A tryptophan on a loop marks the site studied here, on a fructosamine kinase from Flavobacteriales. Around it, loops and helices present a mix of aromatic, polar and charged side chains to an 89-residue minibinder. All structures and shifts in binding described below are computed predictions, with no measurement behind them.

The target sequence: MKSISEIIQYETGNKPQALKRLNGGDINQVYHCITKKNQFVVKVNYSEKYPKIFEKEKKGLELLNKSSFIIPNVFSNGSLKQLDYLILEYINPGKFINWEIFGENLASLHQITSEEFGLDYDNYIGSIEQINSCDKNWFDFYANKRLILLMKLARNKNLLTNKDCNDIEHICNSLKDIIPNSLPSLIHGDLWAGNIISTENGVPVLIDPAVYYGHPEIDWAMLDLFGNFPKISFDTYNEINPLEIGFQNRKDIYQLYPLLVHLVLFGSGYYSAVKRIFKKYS

The starting binder: MSKKEQYKQLFEIGKQLLVNVKMPPPDKERIQHYMLFQNILHDFNELATDDTEEMRALREILKEVGREILASGLADEELRKEIEELLAQ

The predicted pose of the binder on its target:
Amino acid sequence: MKSISEIIQYETGNKPQALKRLNGGDINQVYHCITKKNQFVVKVNYSEKYPKIFEKEKKGLELLNKSSFIIPNVFSNGSLKQLDYLILEYINPGKFINWEIFGENLASLHQITSEEFGLDYDNYIGSIEQINSCDKNWFDFYANKRLILLMKLARNKNLLTNKDCNDIEHICNSLKDIIPNSLPSLIHGDLWAGNIISTENGVPVLIDPAVYYGHPEIDWAMLDLFGNFPKISFDTYNEINPLEIGFQNRKDIYQLYPLLVHLVLFGSGYYSAVKRIFKKYS
Amino acid sequence: MSKKEQYKQLFEIGKQLLVNVKMPPPDKERIQHYMLFQNILHDFNELATDDTEEMRALREILKEVGREILASGLADEELRKEIEELLAQ
């Protein structure tokens, strides 16, 4: 608290009048800060735990800001007394989300393309490093940079059997037969209901990205996994950026990655959800 | 895949969800556990058009998870309503 007050005074020139903890997690400490001039969201972490996490988050927010979404402005980031920090615009959350505008804005985001899948730097998904080294082939990228890496982490923690790993490797070898190709599109990368807020007028706002250039279906599959989205969003999106037929049947292939992330982070309580997917394709 | 095997898969997920909701993670990930439960509940509601031993076992484990989620006080209005409908069955 005193160190956070020092950070705010150093960066903004104003003493905090109020600091309220917004989360109970131990990865990042997140605060709502009120000064005489402004309100901020302040994120803090110990400098050695997750190298450059807030520099990478700032870059991710700047990439998302190329889309039609409202993205919180980054006021500053830095380090003070072994704490890394990120200071963001506070957006007072509204009571509803305009899901038609969400669909339009997600289409706008996914229309931002690159020559290769990935990103020129690695970032984080939760507390796990997300490897983004580039590849022109989506199936190789998704297999090698998403599924295989997390499978090995889970195996090393004894959360998967050798047979489970063989089944996941079978999926990896079959991806081109199961999922369509795409242009490398800018995606949020962690798009679920908890990372979507709105303005007071219902305009969608995205937070907490794990961005990279990937397949647009990643974002839709993540949203489906951890939340429900109104049909109007999906229909509006598809009027602009039609997905290939059969998304509902293949979405679980994309859900395998975030479920493996949860298996690694939270343990065997996610095993049966992961197993349900690779058993479908065995 | 048969309905029997689908019930058994969902039952195993339900058992593991029960462990997760009793041992709460950080706030954001806790909400993700509830949303996974909500998806499993939707799958159950679509699948459960019969009255078999496997269907009844699945319903009971989902009720138990639902009670833990309600006891937390953190379920949103939509999830709370869906759980209450489940518990009335």
């Amino acid at each position: 608290m005193k160190s956070i007050s020092e950070i705010i005074q150093y960066e903004t020139g104003n003493k905090p009048q109020a600091l309220k903890r917004l989360n109970g997690g131990d990865i990042n400490q997140v605060y709502h800060c009120i000064t005489k001039k402004n309100q901020f969201v302040v994120k803090v972490n110990y400098s050695e735990k997750y190298p450059k996490i807030f520099e990478k988050e700032k870059k991710g927010l700047e990439l998302l800001n190329k889309s039609s979404f409202i993205i919180p402005n980054v006021f500053s980031n830095g380090s003070l007394k072994q704490l890394d920090y990120l200071i963001l615009e506070y957006i007072n959350p509204g009571k509803f989300i305009n899901w038609e505008i969400f669909g339009e804005n997600l289409a706008s985001l996914h229309q931002i393309t690159s020559e290769e899948f990935g990103l020129d730097y690695d970032n984080y998904i939760g507390s796990i490093e997300q490897i983004n080294s580039c590849d022109k082939n989506w199936f190789d990228f998704y297999a090698n940079k998403r599924l295989i890496l997390l499978m090995k982490l889970a195996r090393n923690k004894n959360l998967l059997t050798n047979k489970d790993c063989n089944d996941i490797e079978h999926i990896c070898n079959s991806l081109k037969d199961i999922i369509p190709n795409s242009l490398p599109s800018l995606i949020h990368g962690d798009l679920w209901a908890g990372n979507i807020i709105s303005t007071e007028n219902g305009v969608p706002v995205l937070i907490d990205p794990a961005v990279y250039y990937g397949h647009p279906e990643i974002d839709w599959a993540m949203l489906d996994l951890f939340g429900n989205f109104p049909k109007i969003s999906f229909d509006t999106y598809n009027e602009i950026n039609p997905l290939e037929i059969g998304f509902q049947n293949r979405k679980d292939i994309y859900q395998l990655y975030p479920l493996l992330v949860h298996l690694v982070l939270f343990g065997s309580g996610y095993y049966s959800a992961v197993k349900r997917i690779f058993k479908k394709y065995s | 895949m048969s309905k029997k095997e689908q019930y058994k898969q969902l039952f195993e997920i339900g058992k593991q969800l029960l462990v997760n909701v009793k041992m709460p993670p950080p706030d954001k990930e806790r909400i993700q556990h509830y949303m996974l439960f909500q998806n499993i509940l939707h799958d159950f509601n679509e699948l459960a058009t019969d009255d078999t031993e496997e269907m009844r076992a699945l319903r009971e484990i989902l009720k138990e998870v639902g009670r833990e989620i309600l006891a937390s006080g953190l379920a949103d209005e939509e999830l709370r309503k869906e759980i209450e409908e489940l518990l009335a069955q």

The binder meets the target with its first two helices and the loop between them. Each design is made from, and compared with, the best so far, called the parent.

## Position 36

What does L36F, on the binder's second helix, do to the complex?

Predicted affinity increases greatly. The leucine rests against only the target's Y270, whereas the phenylalanine also reaches L225, F226, L259 and A273. The larger ring probably fills a hydrophobic pocket that leucine leaves partly empty. This design becomes the parent.

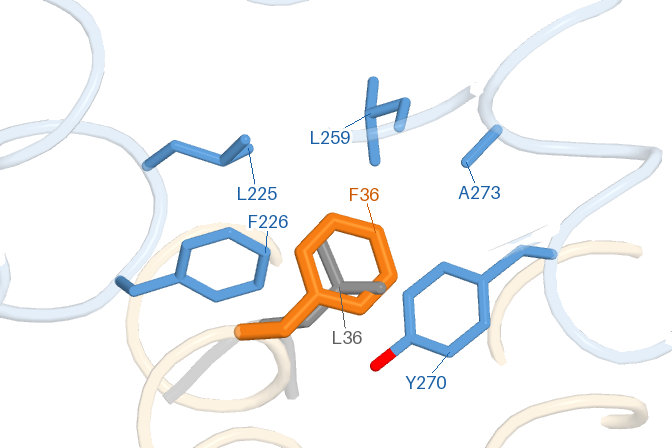
L36F, with the old side chain in gray, the new one in orange, and target residues L225, F226, L259, Y270 and A273 in blue. Dashes in these pictures mark polar contacts in a single prediction; the text follows the consensus of the predictions, so the two can differ.

## Positions 9 and 35

How does the binder fare with Q9Y on its first helix and M35I on its second?

The pair is expected to hurt badly, and the parent stays. Y9 adds the target's K275 and K279 to the glutamine's contact with R276. I35 still lies against the target's W192 and F226 but loses G227. A branched side chain may fit there less well than flexible methionine, though either change could be responsible.

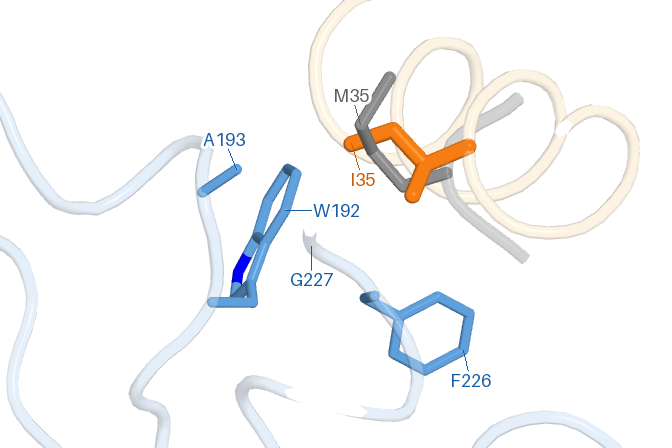
M35I beside target residues W192, A193, F226 and G227.

## Positions 16 and 26

What follows from Q16G in the first helix together with P26S in the loop?

These changes are predicted to stabilize the complex, and both carry forward. Glycine gives up the glutamine's hydrogen bonds to the target's S268 and S272 and only grazes G269. Serine, like proline, sits against the target's G25 and D26. Elsewhere, binder N20 gains target Y270 and binder K28 gains target G194, but the contacts offer no clear explanation.

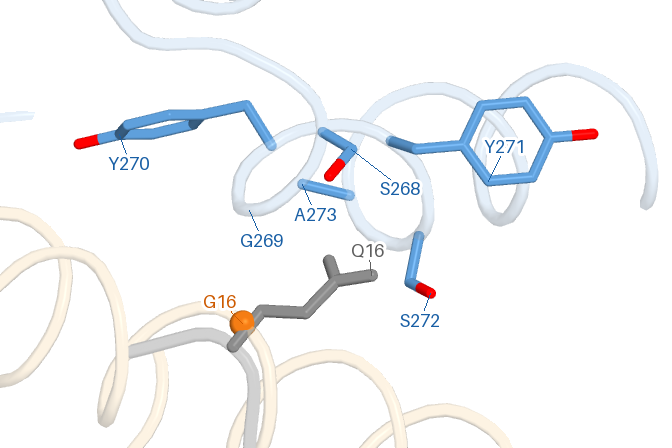
Q16G beside the target stretch from S268 to A273.

## Positions 20 and 28

Suppose the first helix takes N20W and the second K28Q: what then?

Predicted affinity decreases sharply, so neither is kept. W20 trades the target's G269 for F266 while staying on Y270. Q28 still touches the target's W192, but the lysine's salt bridge to D208 and hydrogen bond to N195 are gone. Losing that charge pair is a plausible cause, although the bulky tryptophan may contribute.

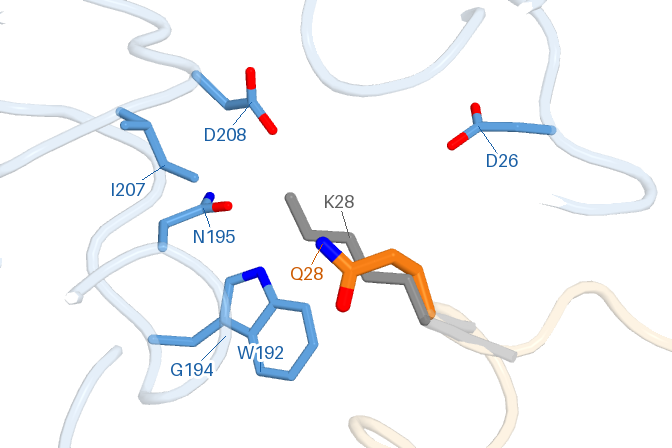
K28Q among target residues including W192, G194, N195 and D208.

## Positions 28 and 29

Do K28R and E29D, neighbors on the second helix, make a difference?

Predicted affinity hardly moves, and the parent stands. Arginine preserves the links to the target's D208 and N195, and exchanges packing on W192 and G194 for a hydrogen bond to the G194 backbone. D29 stays against the target's F266 but lies near the like charge of its D26. Either positive side chain appears able to serve at binder position 28.

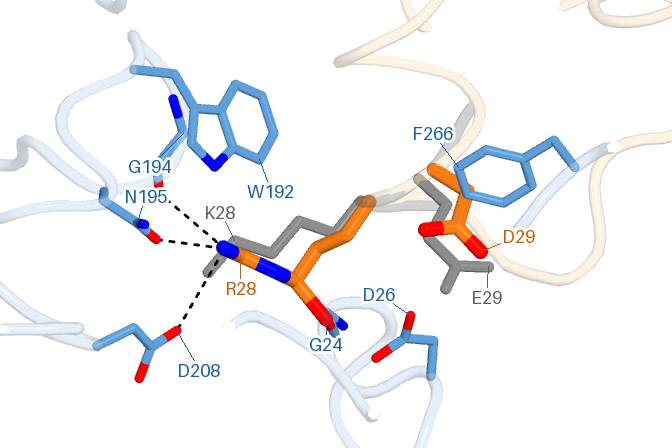
K28R and E29D with target residues including D26, G194, N195, D208 and F266.

## Positions 32 and 36

What happens on the second helix when Q32R accompanies F36L?

Together they are expected neither to help nor to hurt, and they are not retained. L36 loses the target's L225, L259 and A273. R32 gives up a hydrogen bond to the target's H262 but packs against it and forms a salt bridge with D190, while binder S26 gains hydrogen bonds to target D26. Since leucine was much poorer than phenylalanine on its own, these gains may offset a less well filled pocket.

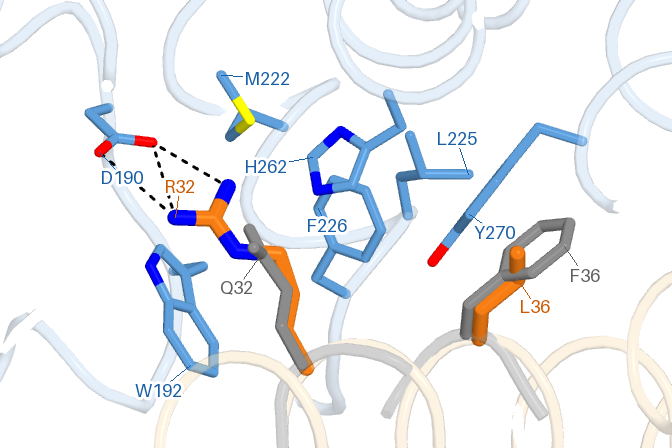
Q32R and F36L with target residues including D190, W192, F226, H262 and Y270.

## Position 35

How does the complex respond to M35Q alone?

The change is predicted to destabilize it, so methionine remains. In the parent, this second-helix residue touches the target's F226 and G227, and glutamine keeps both and adds W192. Touching a surface is not the same as suiting it: a polar amide is probably a poorer partner for these aromatic rings.

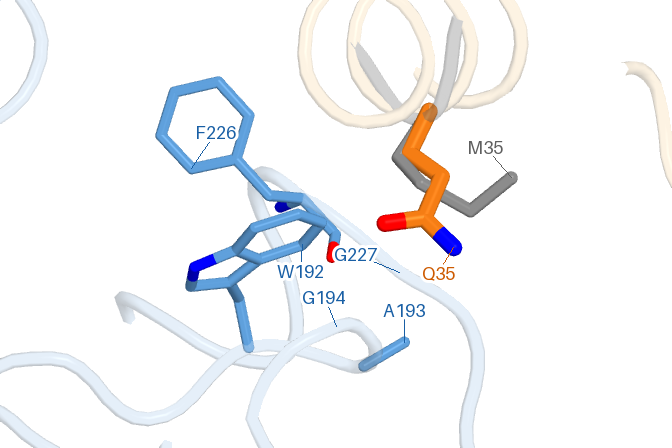
M35Q next to target residues W192, A193, G194, F226 and G227.

## Positions 20 and 25

Where do N20V in the first helix and P25L in the loop take the design?

Predicted affinity increases, making this the new parent. Valine covers the target's G269 and Y270 as asparagine did, but with a nonpolar surface. Proline only brushed the target's G24, while leucine settles against F266. Binder N39 also gains hydrogen bonds to the target backbone at L225 and G227. Better hydrophobic contact is a likely reason, though neither change is tested alone.

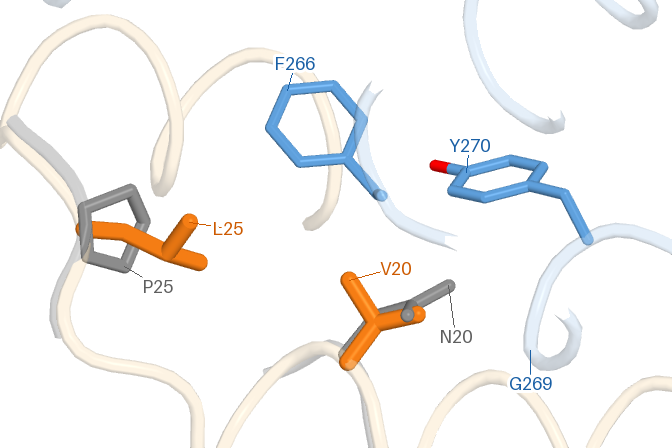
N20V and P25L beside target residues F266, G269 and Y270.

## Positions 30 and 40

What should we expect of R30I and I40M on the second helix?

They are expected to hurt, and both are dropped. Position 30 has no lasting contact with the target before or after, and methionine loses the isoleucine's faint touch on target R276. Elsewhere, binder D43 loses its salt bridge to that arginine, and binder F36 loses target A273. The harm may therefore be indirect, through a shift in how the helix sits.

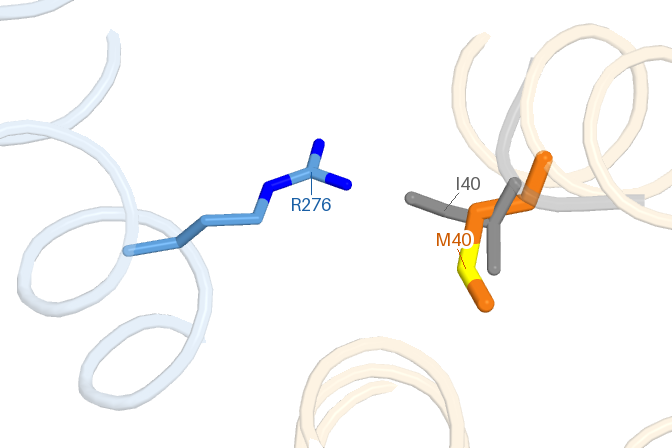
I40M near the target's R276.

## Position 12

Does E12S, on the first helix, matter?

Predicted affinity is essentially unchanged, and so the parent keeps E12. Glutamate and serine both merely skim the target's S272, which suggests that neither contributes much to the interface.

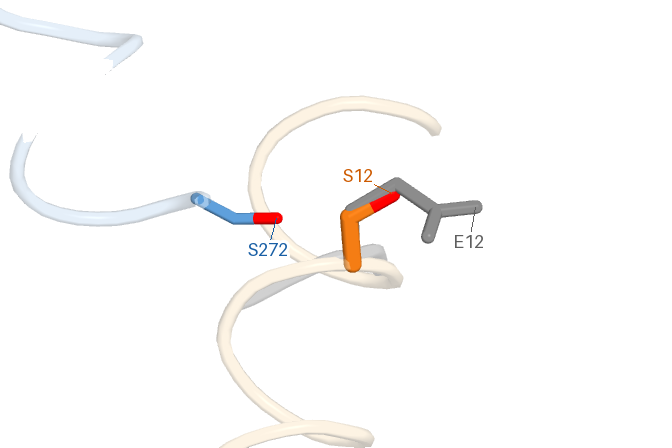
E12S near the target's S272.

## Positions 13 and 36

What comes of pairing I13L on the first helix with F36D on the second?

The pair is predicted to destabilize the complex severely and is set aside. In the parent, I13 lies against the target's S272, A273 and R276, and F36 occupies the hydrophobic pocket. The variant cannot be placed reliably, so its contacts are unknown. Burying a charged aspartate would probably be costly, but I13L cannot be cleared.

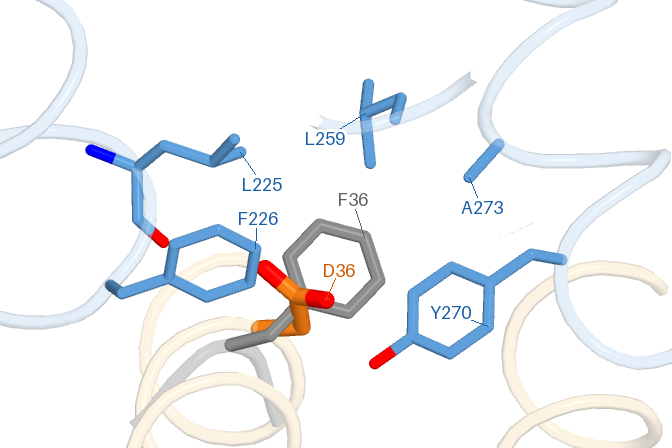
F36D laid onto the parent's pose, with target residues L225, F226, L259, Y270 and A273.

## Positions 23 and 26

And if the binder's loop takes both M23K and S26T?

The complex is predicted to be about as stable as before, and the parent stays. Lysine retains only a trace of the methionine's contact with the target's F266. Threonine meets the target's G24 and D26 where serine met G25. These loop positions seem to allow some variety, unless opposing effects cancel.

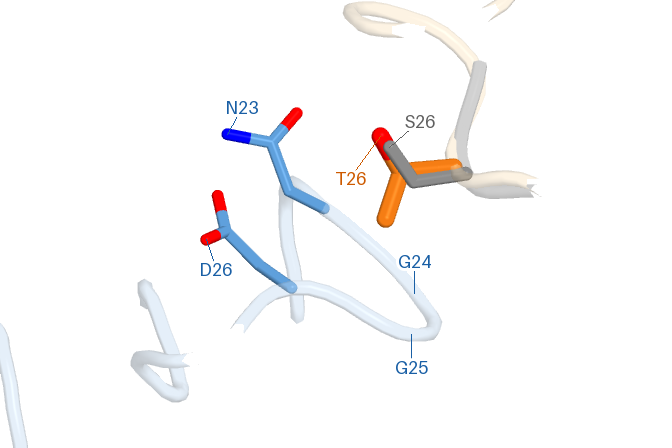
S26T alongside target residues N23, G24, G25 and D26.

## Positions 12 and 31

How do E12R on the first helix and I31E on the second play out?

Predicted affinity decreases steeply, and neither carries forward. The parent's E12 and I31 make only glancing contact with the target's S272 and W192, respectively, and no dependable arrangement emerges for the variant. Arginine might be repelled by the target's K275 and R276, or glutamate might sit poorly beside W192, but both ideas are conjecture.

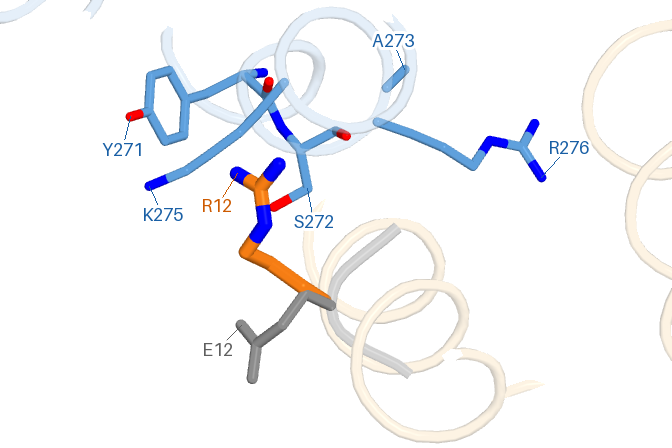
E12R laid onto the parent's pose, with target residues including S272, K275 and R276.

## Positions 32 and 36 again

What is the effect of Q32V with F36Y on the second helix?

Predicted affinity holds about level, leaving the parent in place. Tyrosine reaches the same pocket residues as phenylalanine, consistent with an aromatic ring being what matters. Valine keeps the target's W192 and F226 and packs against H262 in place of the hydrogen bond.

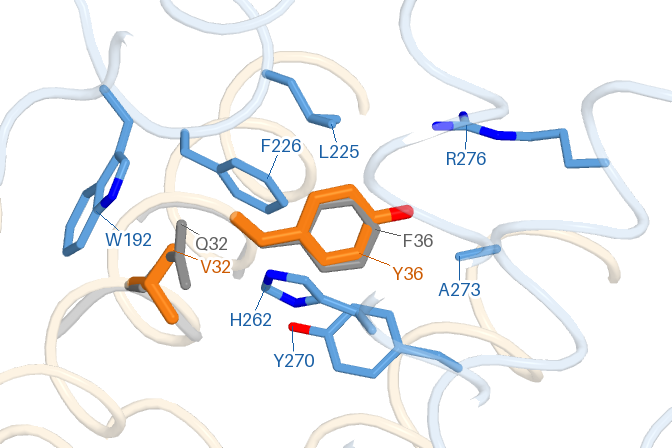
F36Y and Q32V with target residues including W192, L225, F226, H262 and Y270.

## Position 32

What does Q32M do by itself?

It is expected to make little difference and is not adopted. Methionine lies against the target's W192, F226 and H262 without the glutamine's hydrogen bond to the histidine. Nonpolar packing can apparently stand in for that bond.

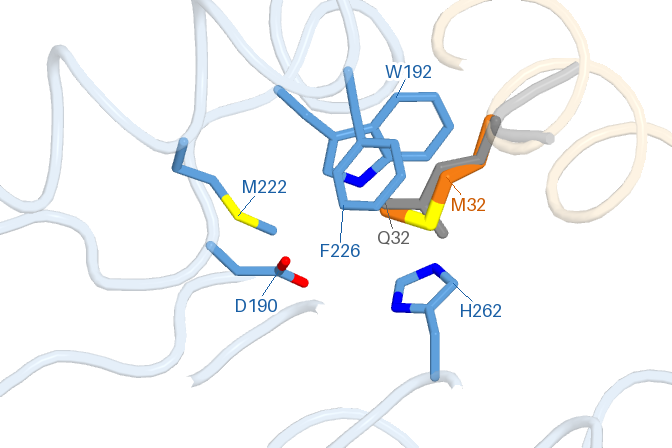
Q32M among target residues D190, W192, M222, F226 and H262.

## What this target wants

The best design overall carries Q16G, N20V, P25L, P26S and L36F, and its predicted affinity is far above that of the start.

Its sequence: MSKKEQYKQLFEIGKGLLVVVKMPLSDKERIQHYMFFQNILHDFNELATDDTEEMRALREILKEVGREILASGLADEELRKEIEELLAQ

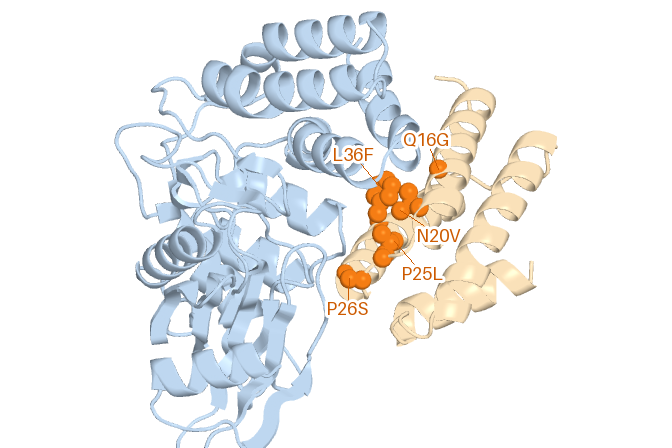
The whole final complex, with the target in pale blue, the binder in pale orange and the side chains that differ from the start as orange spheres.

The predictions favor an interface carried by the binder's second helix. The clearest preference is for an aromatic ring at position 36, in the pocket formed by the target's L225, F226, L259, Y270 and A273. They also favor methionine at 35, against target F226, and appear to favor a positive side chain at 28, facing target D208. Binder position 32 is more forgiving, accepting glutamine or methionine alike.

Around this core, the best design has nonpolar residues at 20 and 25 covering the target's Y270 and F266, and I13 against the target's A273. Its N39 hydrogen bonds to the target backbone, and its D43 pairs with target R276.

The predictions disfavor a polar amide at binder position 35. With less certainty, because these changes come in pairs, they also argue against a negative charge at 36, branching at 35, loss of the charge at 28, combining R12 with E31, and changes that disturb the D43 salt bridge.